# Designing a minibinder for a Segetibacter TonB-dependent receptor

The target is a TonB-dependent receptor from Segetibacter, and the sequence used here may be just one domain of it.

Target sequence: MAIISGIVKDARSKTPLNEAVVTLSSSAFQGQKFALTDSTGMYSVRNLPAGNYKIAFEMEGYEKFTQENIALQPGMSLGVSFEMVKARKSKDKKIKQENENVITIKKDEN

The 69-residue starting minibinder: DKEDFEFKQSIKDLNALLASASSYTKFGDQDVYKIDFKGTPVPIILRDGKAFIKYEGKVFKRPYKEEKN

Predicted complex (target, then binder):
Amino acid sequence: MAIISGIVKDARSKTPLNEAVVTLSSSAFQGQKFALTDSTGMYSVRNLPAGNYKIAFEMEGYEKFTQENIALQPGMSLGVSFEMVKARKSKDKKIKQENENVITIKKDEN
Amino acid sequence: DKEDFEFKQSIKDLNALLASASSYTKFGDQDVYKIDFKGTPVPIILRDGKAFIKYEGKVFKRPYKEEKN
């Protein structure tokens, strides 16, 4: 079984984000797996079957981000870290939409 | 904002729904539950007296009280 883990931070301040919601889905299982980051911004989801994954990062006040086509191999420990961009609330909030959504994938070879 | 109001009303019944649910699924290191809400399964995480509810692609955070039957 495999593992996905990582750290979630604010893209501008680099401050770890507590209680960010990480959602995993894959055709390898029914439904979704759902995790929260801790006070260090870390999350970890264990006992994952191999397969193709979609991961979403969500937090109140931040833009949702979804990454698809993450291949997870048997016994793999995959790091998926992300820096979230604050959502704006007004009608002209698109100023921030193009630049700071960076997801970092670091593969740990086993 | 009728959908938002209606969803918030359903959260007030969260403890009752969790107490009546016959199949809870725990997964990973988190207590994750699924409840039916108007025909849609809604995943919920309970942590530090709060419920983190994912519905319609958004996450709602609400106070939560735990009751035992």

The starting site lies mainly on the target's β-strands, where hydrophobic V21, F34 and L36 sit alongside acidic E19 and E58. The binder meets this surface with strands of its own.

All structures and outcomes here come from computation, and none has been measured in an experiment. Each variant is built from and compared with the best design so far, called the template. Mutations always refer to the binder.

1. Binder I45, in strand 3, rests against target F34 and L36. Is binding gained or reduced with I45W? Prediction: reduced. The variant has no reliable bound pose, so its contacts are unknown. Tryptophan is hydrophobic too, but its double ring may be too bulky for the space isoleucine fills.

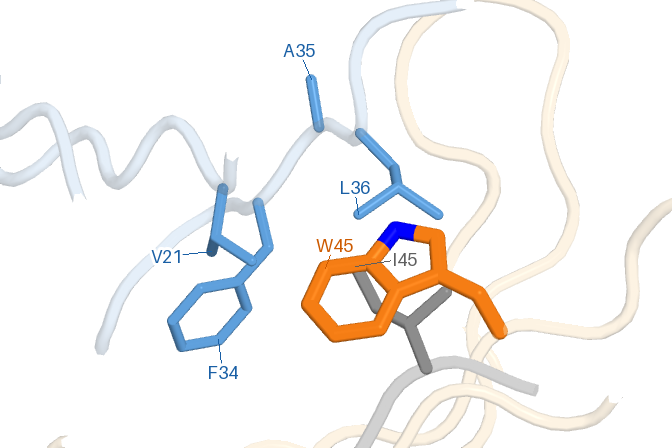
I45W near target V21, F34 and L36, with the old side chain gray, the new one orange and target residues blue. Dashes in these pictures mark polar contacts in a single prediction; the text counts only contacts that most of the models share.

2. Beside I45, binder R47 touches target L36 and hydrogen-bonds to the backbone of target T37. Binder K54, in strand 4, contacts target T23, F34 and E58. Does the I45D/R47Y/K54Q variant lose affinity for the target? Prediction: yes, it loses affinity. No dependable pose emerges. Placing aspartate against hydrophobic side chains is plausibly costly, though any of the three mutations could contribute.

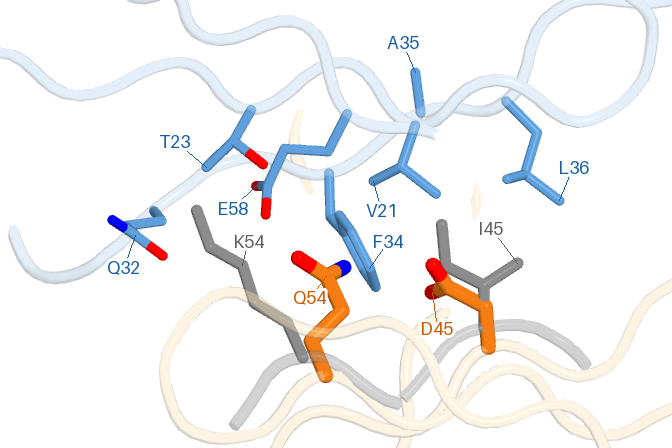
K54Q and I45D with target T23, F34, L36 and E58.

3. Binder F52, in strand 4, lies against target E19 and L36. Is F52R an improvement on the template? Prediction: no, a step backward. The binder cannot be placed with confidence. Arginine could in principle pair with target E19, but the ring's nonpolar packing seems to be worth more.

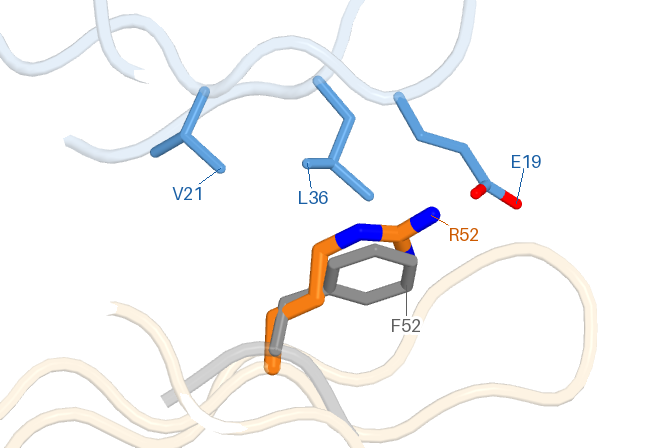
F52R with target E19, V21 and L36.

4. Binder K34, in strand 2, has no lasting target contact, while binder I45 and K54 both touch target F34. Is K34G/I45E/K54N better, worse or a tie? Prediction: worse. The pose is unresolved. An acid again replaces a hydrophobic contact at position 45, and glycine may loosen its strand, but the effects cannot be separated.

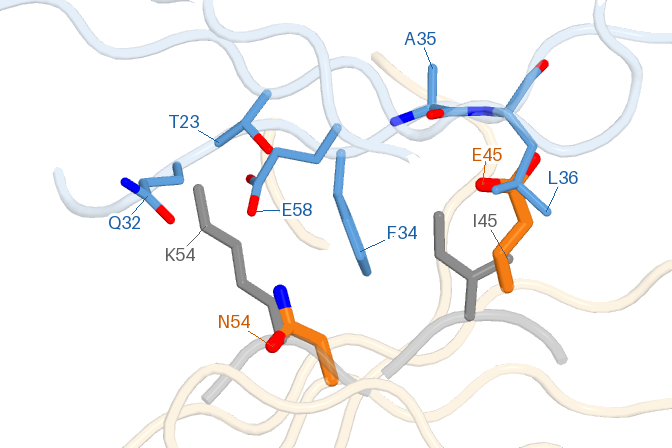
K54N and I45E with target T23, F34, L36 and E58.

5. Binder I44, in strand 3, makes no regular contact with the target, and binder K58, in strand 5, only grazes target E58. Is I44A/K58R at least as good as the template? Prediction: yes, it roughly matches it. Neither position changes its contacts, but the pose shifts: binder L18 and Y24 reach target I103 and I105, and binder S22 forms a backbone hydrogen bond with target K106. These additions bring no clear benefit, and the template stays.

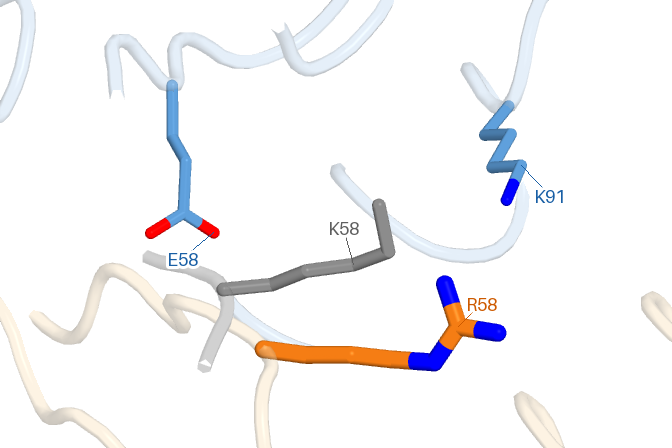
K58R with target E58 and K91.

6. Binder Q30, in strand 2, touches target A35. Does Q30L make a tighter or a looser binder? Prediction: tighter. Leucine keeps that contact and adds target F34 and L36, probably because a nonpolar side chain covers this patch better than an amide does. Binder D48 also no longer sits close to the like charge of target E19. Q30L joins the template.

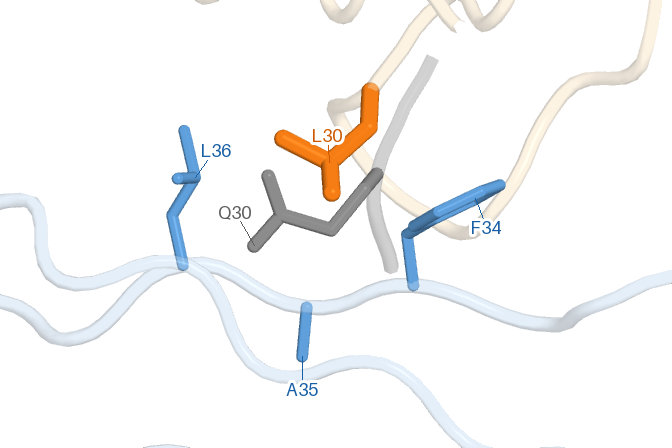
Q30L with target F34, A35 and L36.

7. Binder K54 now touches target V21 and F34, hydrogen-bonds to target T23 and forms a salt bridge with target E58. Is binding gained or reduced with K54E? Prediction: reduced. Of those partners, glutamate keeps only target E58, now a neighbor of the same charge. Repulsion and lost packing are the likely costs.

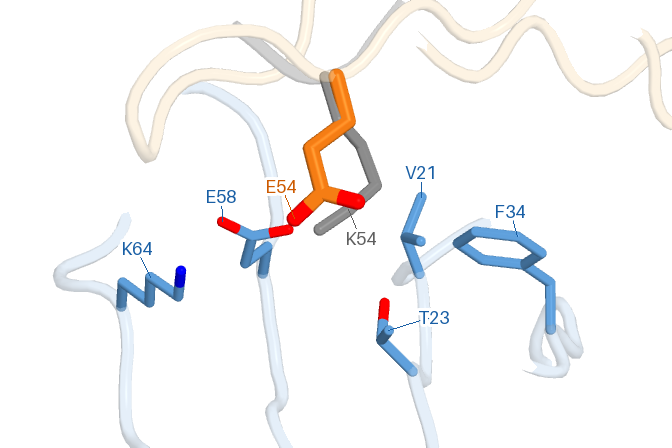
K54E with target V21, T23, F34 and E58.

8. Binder L30 covers target F34, A35 and L36, and binder R47 contacts target L36 and T37. Does L30N/R47Y lose affinity for the target? Prediction: yes, a great deal. No trustworthy pose is found. A short polar side chain at position 30 probably gives up leucine's packing, though tyrosine at 47 may share the blame.

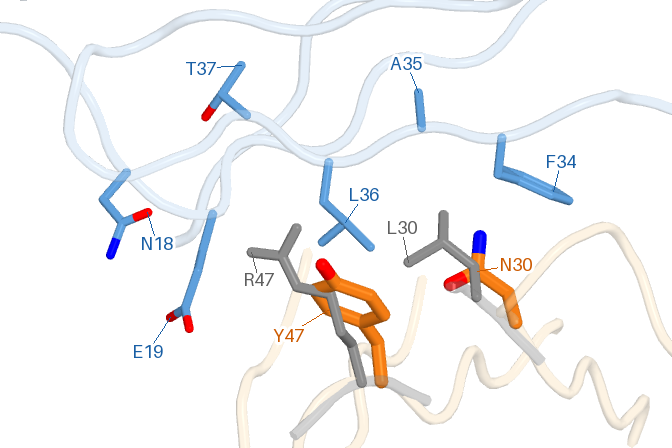
L30N and R47Y with target F34, A35, L36 and T37.

9. Binder F27, in strand 1, leans on target K33 and F34, while binder E67, in strand 5, has no consistent target partner. Is F27Q/E67V an improvement on the template? Prediction: yes, an improvement. Q27 hydrogen-bonds to the backbone of target Q32 and F34, and V67 has no stable contact. Elsewhere, binder V59 meets target M59 and binder R62 forms a salt bridge with target E60, while binder I45 loses target L36 and binder R47 loses its bond to target T37. An amide plausibly suits the target's available backbone groups, but neither mutation is tested alone. Both are carried forward.

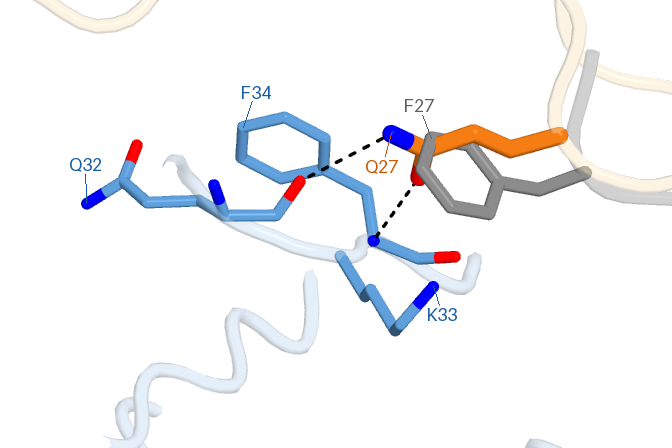
F27Q with target Q32, K33 and F34.

10. Binder V32, in strand 2, touches target F34. Binder K61, in strand 5, forms a salt bridge with target E19, and its backbone hydrogen-bonds to target E60. Is V32S/K61A better, worse or a tie? Prediction: worse. S32 still touches the ring and A61 keeps the backbone bond, but the salt bridge goes, the pose moves and binder Q27 lets go of target Q32. Both the missing charge and the more polar contact with target F34 may matter.

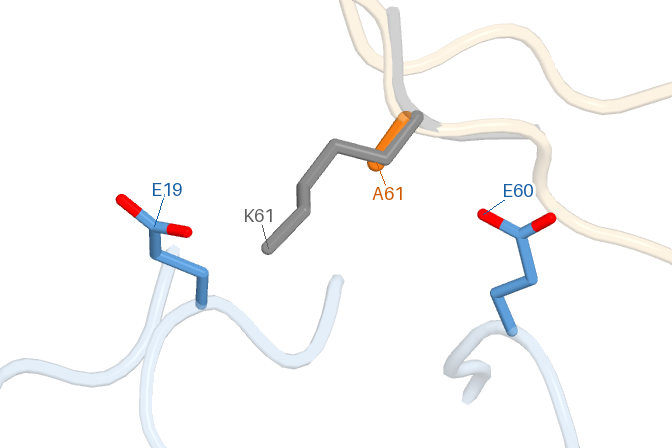
K61A with target E19 and E60.

11. Binder R47, in strand 3, still lies against target L36. Is R47P at least as good as the template? Prediction: no, it falls far short. The variant has no convincing pose. Proline lacks an amide hydrogen and restricts the backbone, so it probably distorts the strand as well as removing the long side chain.

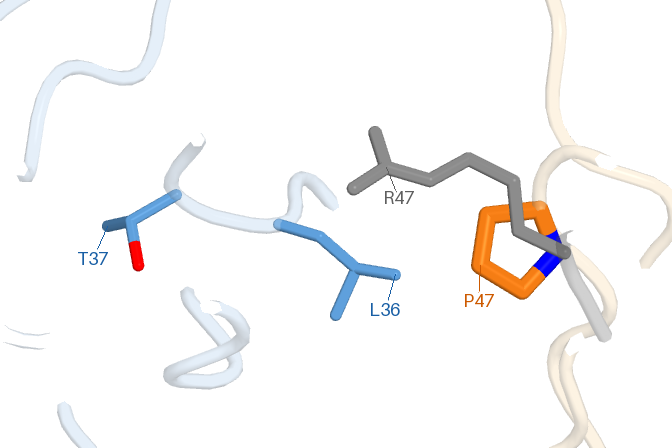
R47P with target L36 and T37.

12. Binder F60, in strand 5, just brushes target E60. Does F60I make a tighter or a looser binder? Prediction: neither, affinity is about the same. Isoleucine has no lasting target contact, binder V59 loses target M59, and binder R62 loses its salt bridge to target E60. Those contacts appear dispensable. The template is unchanged.

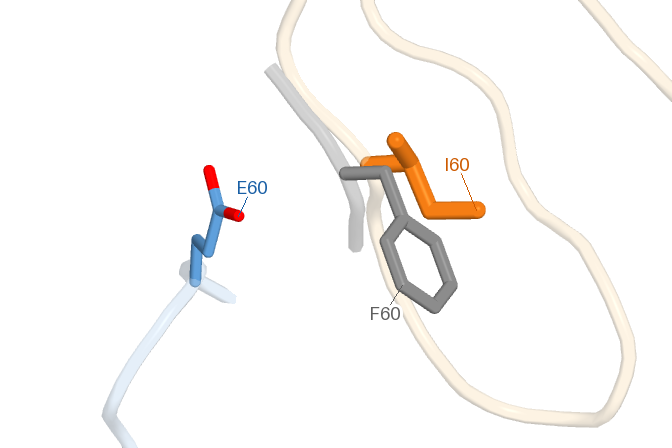
F60I with target E60.

13. Binder L30 spans target F34, A35 and L36, while binder F60 sits at the interface's fringe. Is binding gained or reduced with L30F/F60Q? Prediction: reduced. F30 keeps target F34 and A35 but misses L36, and Q60 only skims target E60. Binder R62 again loses its salt bridge, a loss tolerated with F60I. A poorer fit of the rigid ring is therefore plausible, though a cost from glutamine is not excluded.

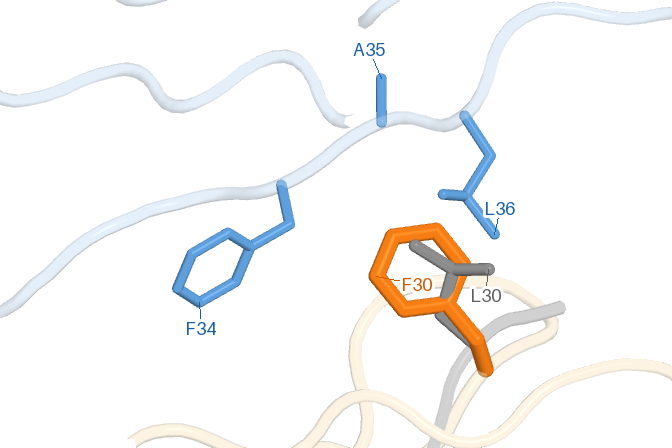
L30F with target F34, A35 and L36.

14. Binder Q27 bonds to the backbone of target Q32 and F34. In strand 3, binder P43 touches target F34 and binder R47 touches target L36. Does Q27N/P43G/R47M lose affinity for the target? Prediction: yes, by a wide margin. The pose is too uncertain to show why. Asparagine may be too short for glutamine's hydrogen bonds, glycine offers no side chain to pack, and methionine removes a charge.

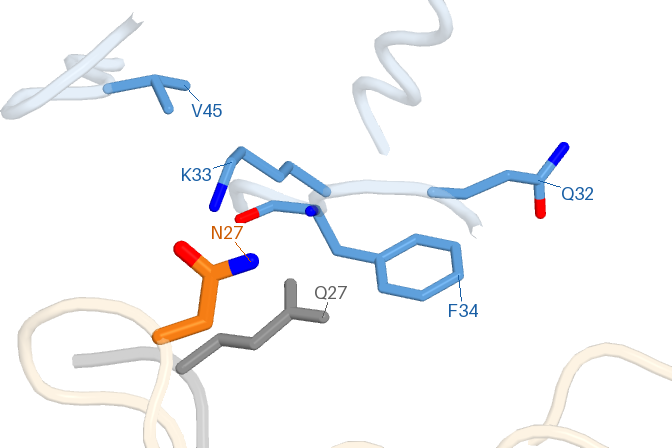
Q27N with target Q32, K33 and F34.

15. Binder P43 rests on target F34. Binder K54 contacts target T23, F34 and E58 but sits near the like charge of target K64, and binder P63, in strand 5, has no regular target partner. Is P43I/K54L/P63K an improvement on the template? Prediction: yes, a large one. I43 keeps target F34, L54 trades lysine's polar bonds for packing against target V21 and E58, and K63 makes a backbone-to-backbone hydrogen bond with target I103. The pose shifts, bringing binder L14 onto target I103 and I105 and letting binder N15 bond to the backbone of target T104, while binder V59 leaves target V21. Replacing prolines may let the strands pair more readily, but the credit belongs to the three mutations together. All enter the template.

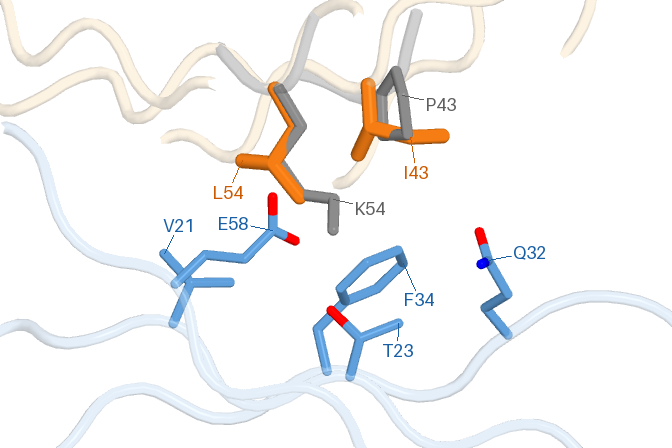
K54L and P43I with target V21, T23, F34 and E58.

16. Binder L18, in helix 2, touches target I105, binder R47 touches target L36, and binder K61 pairs with target E19. Is L18N/R47E/K61R better, worse or a tie? Prediction: much worse. N18 loses its contact, and binder N15 loses its hold on target T104, I105 and K106. E47 still touches target L36 but puts a negative charge near target E19. R61 preserves lysine's interactions, and binder L54 gains target F34. Lost helix contacts and charge repulsion are the likeliest causes.

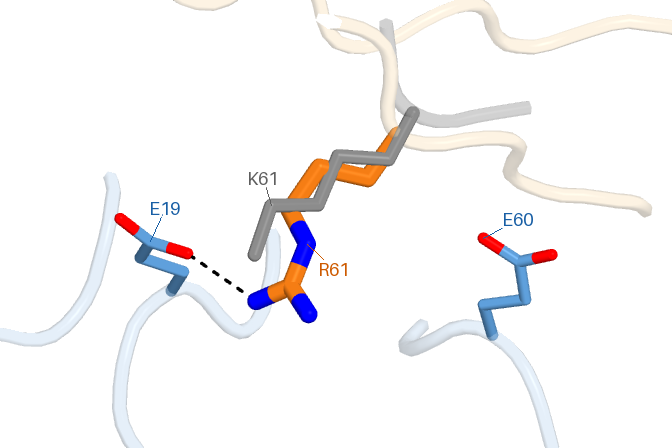
K61R with target E19 and E60.

17. Binder L17 and A19 lie in helix 2, neither in steady contact with the target. Is L17H/A19K at least as good as the template? Prediction: no, it falls short. The new residues find no partners either, yet the pose moves, binder L14 leaves target I103 and I105, and binder N15 loses its bond to target T104. The effect looks indirect, perhaps through a change in how the helix sits.

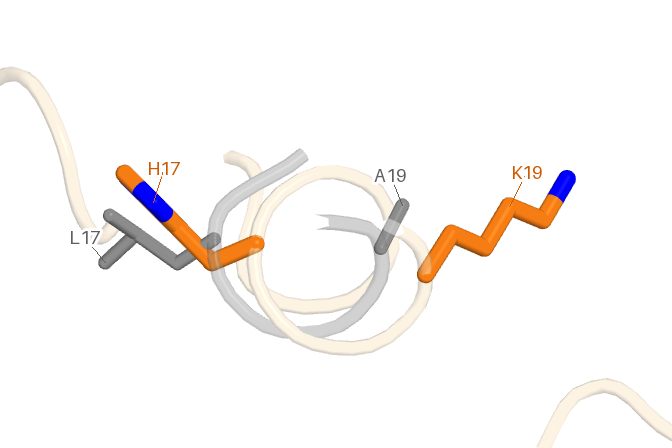
L17H and A19K, with no target residue close enough to draw.

18. Binder D13 lies in a loop and has no persistent target contact. Does D13N make a tighter or a looser binder? Prediction: neither, affinity roughly matches the template. N13 also lacks a partner. Binder D31 gains a salt bridge with target K107 while binder V67 loses a backbone bond to that residue, changes that may offset each other. The mutation is not kept.

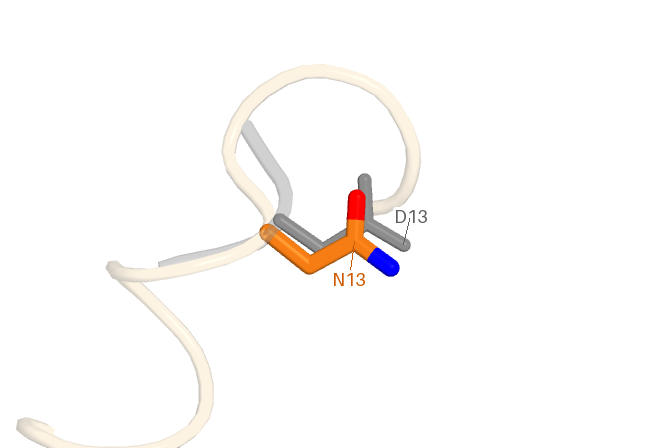
D13N, with no target residue close enough to draw.

The best design is variant 15, which carries F27Q, Q30L, P43I, K54L, P63K and E67V. It is predicted to bind far better than the starting design, and its interface is modelled with confidence.

Final sequence: DKEDFEFKQSIKDLNALLASASSYTKQGDLDVYKIDFKGTPVIIILRDGKAFILYEGKVFKRKYKEVKN

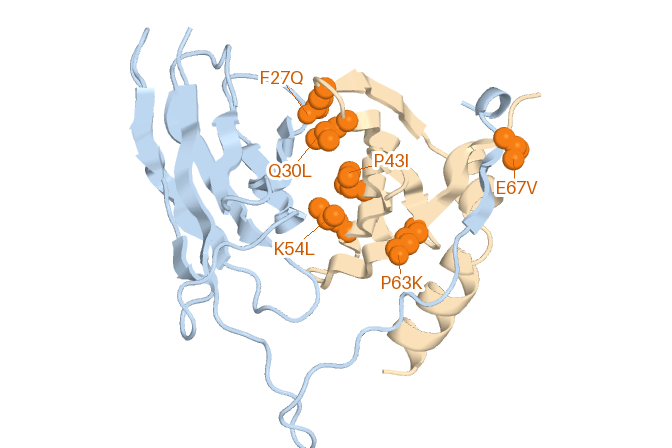
The final complex, with the target pale blue, the binder pale orange and side chains that differ from the start as orange spheres.

So what does this target want from a binder? The predictions favor hydrophobic cover for target V21, F34 and L36, supplied by binder L30, V32, I43, I45, F52 and L54. Medium-sized aliphatic side chains suit most of these positions, with an aromatic ring at 52. Leucine at 30 is the only gain traced to a single mutation. Around this patch, the favored design has glutamine at 27 to bond with the target's backbone, lysines at 50 and 61 facing target E19, and arginine at 47 against target L36.

The predictions also favor engaging the target's stretch from I103 to K107. Binder K63, K65 and V67 pair with it backbone to backbone, and binder N15 adds hydrogen bonds. Binder L14, L18, L46 and Y64 offer nonpolar surface to target I105.

They disfavor tryptophan at binder position 45, proline at 47, arginine at 52 and glutamate at 54. Evidence from combined mutations is less certain, but it also argues against acids at 45 or 47, asparagine or phenylalanine at 30, removing the charge at 61, and disturbing helix 2, even at residues that do not touch the target.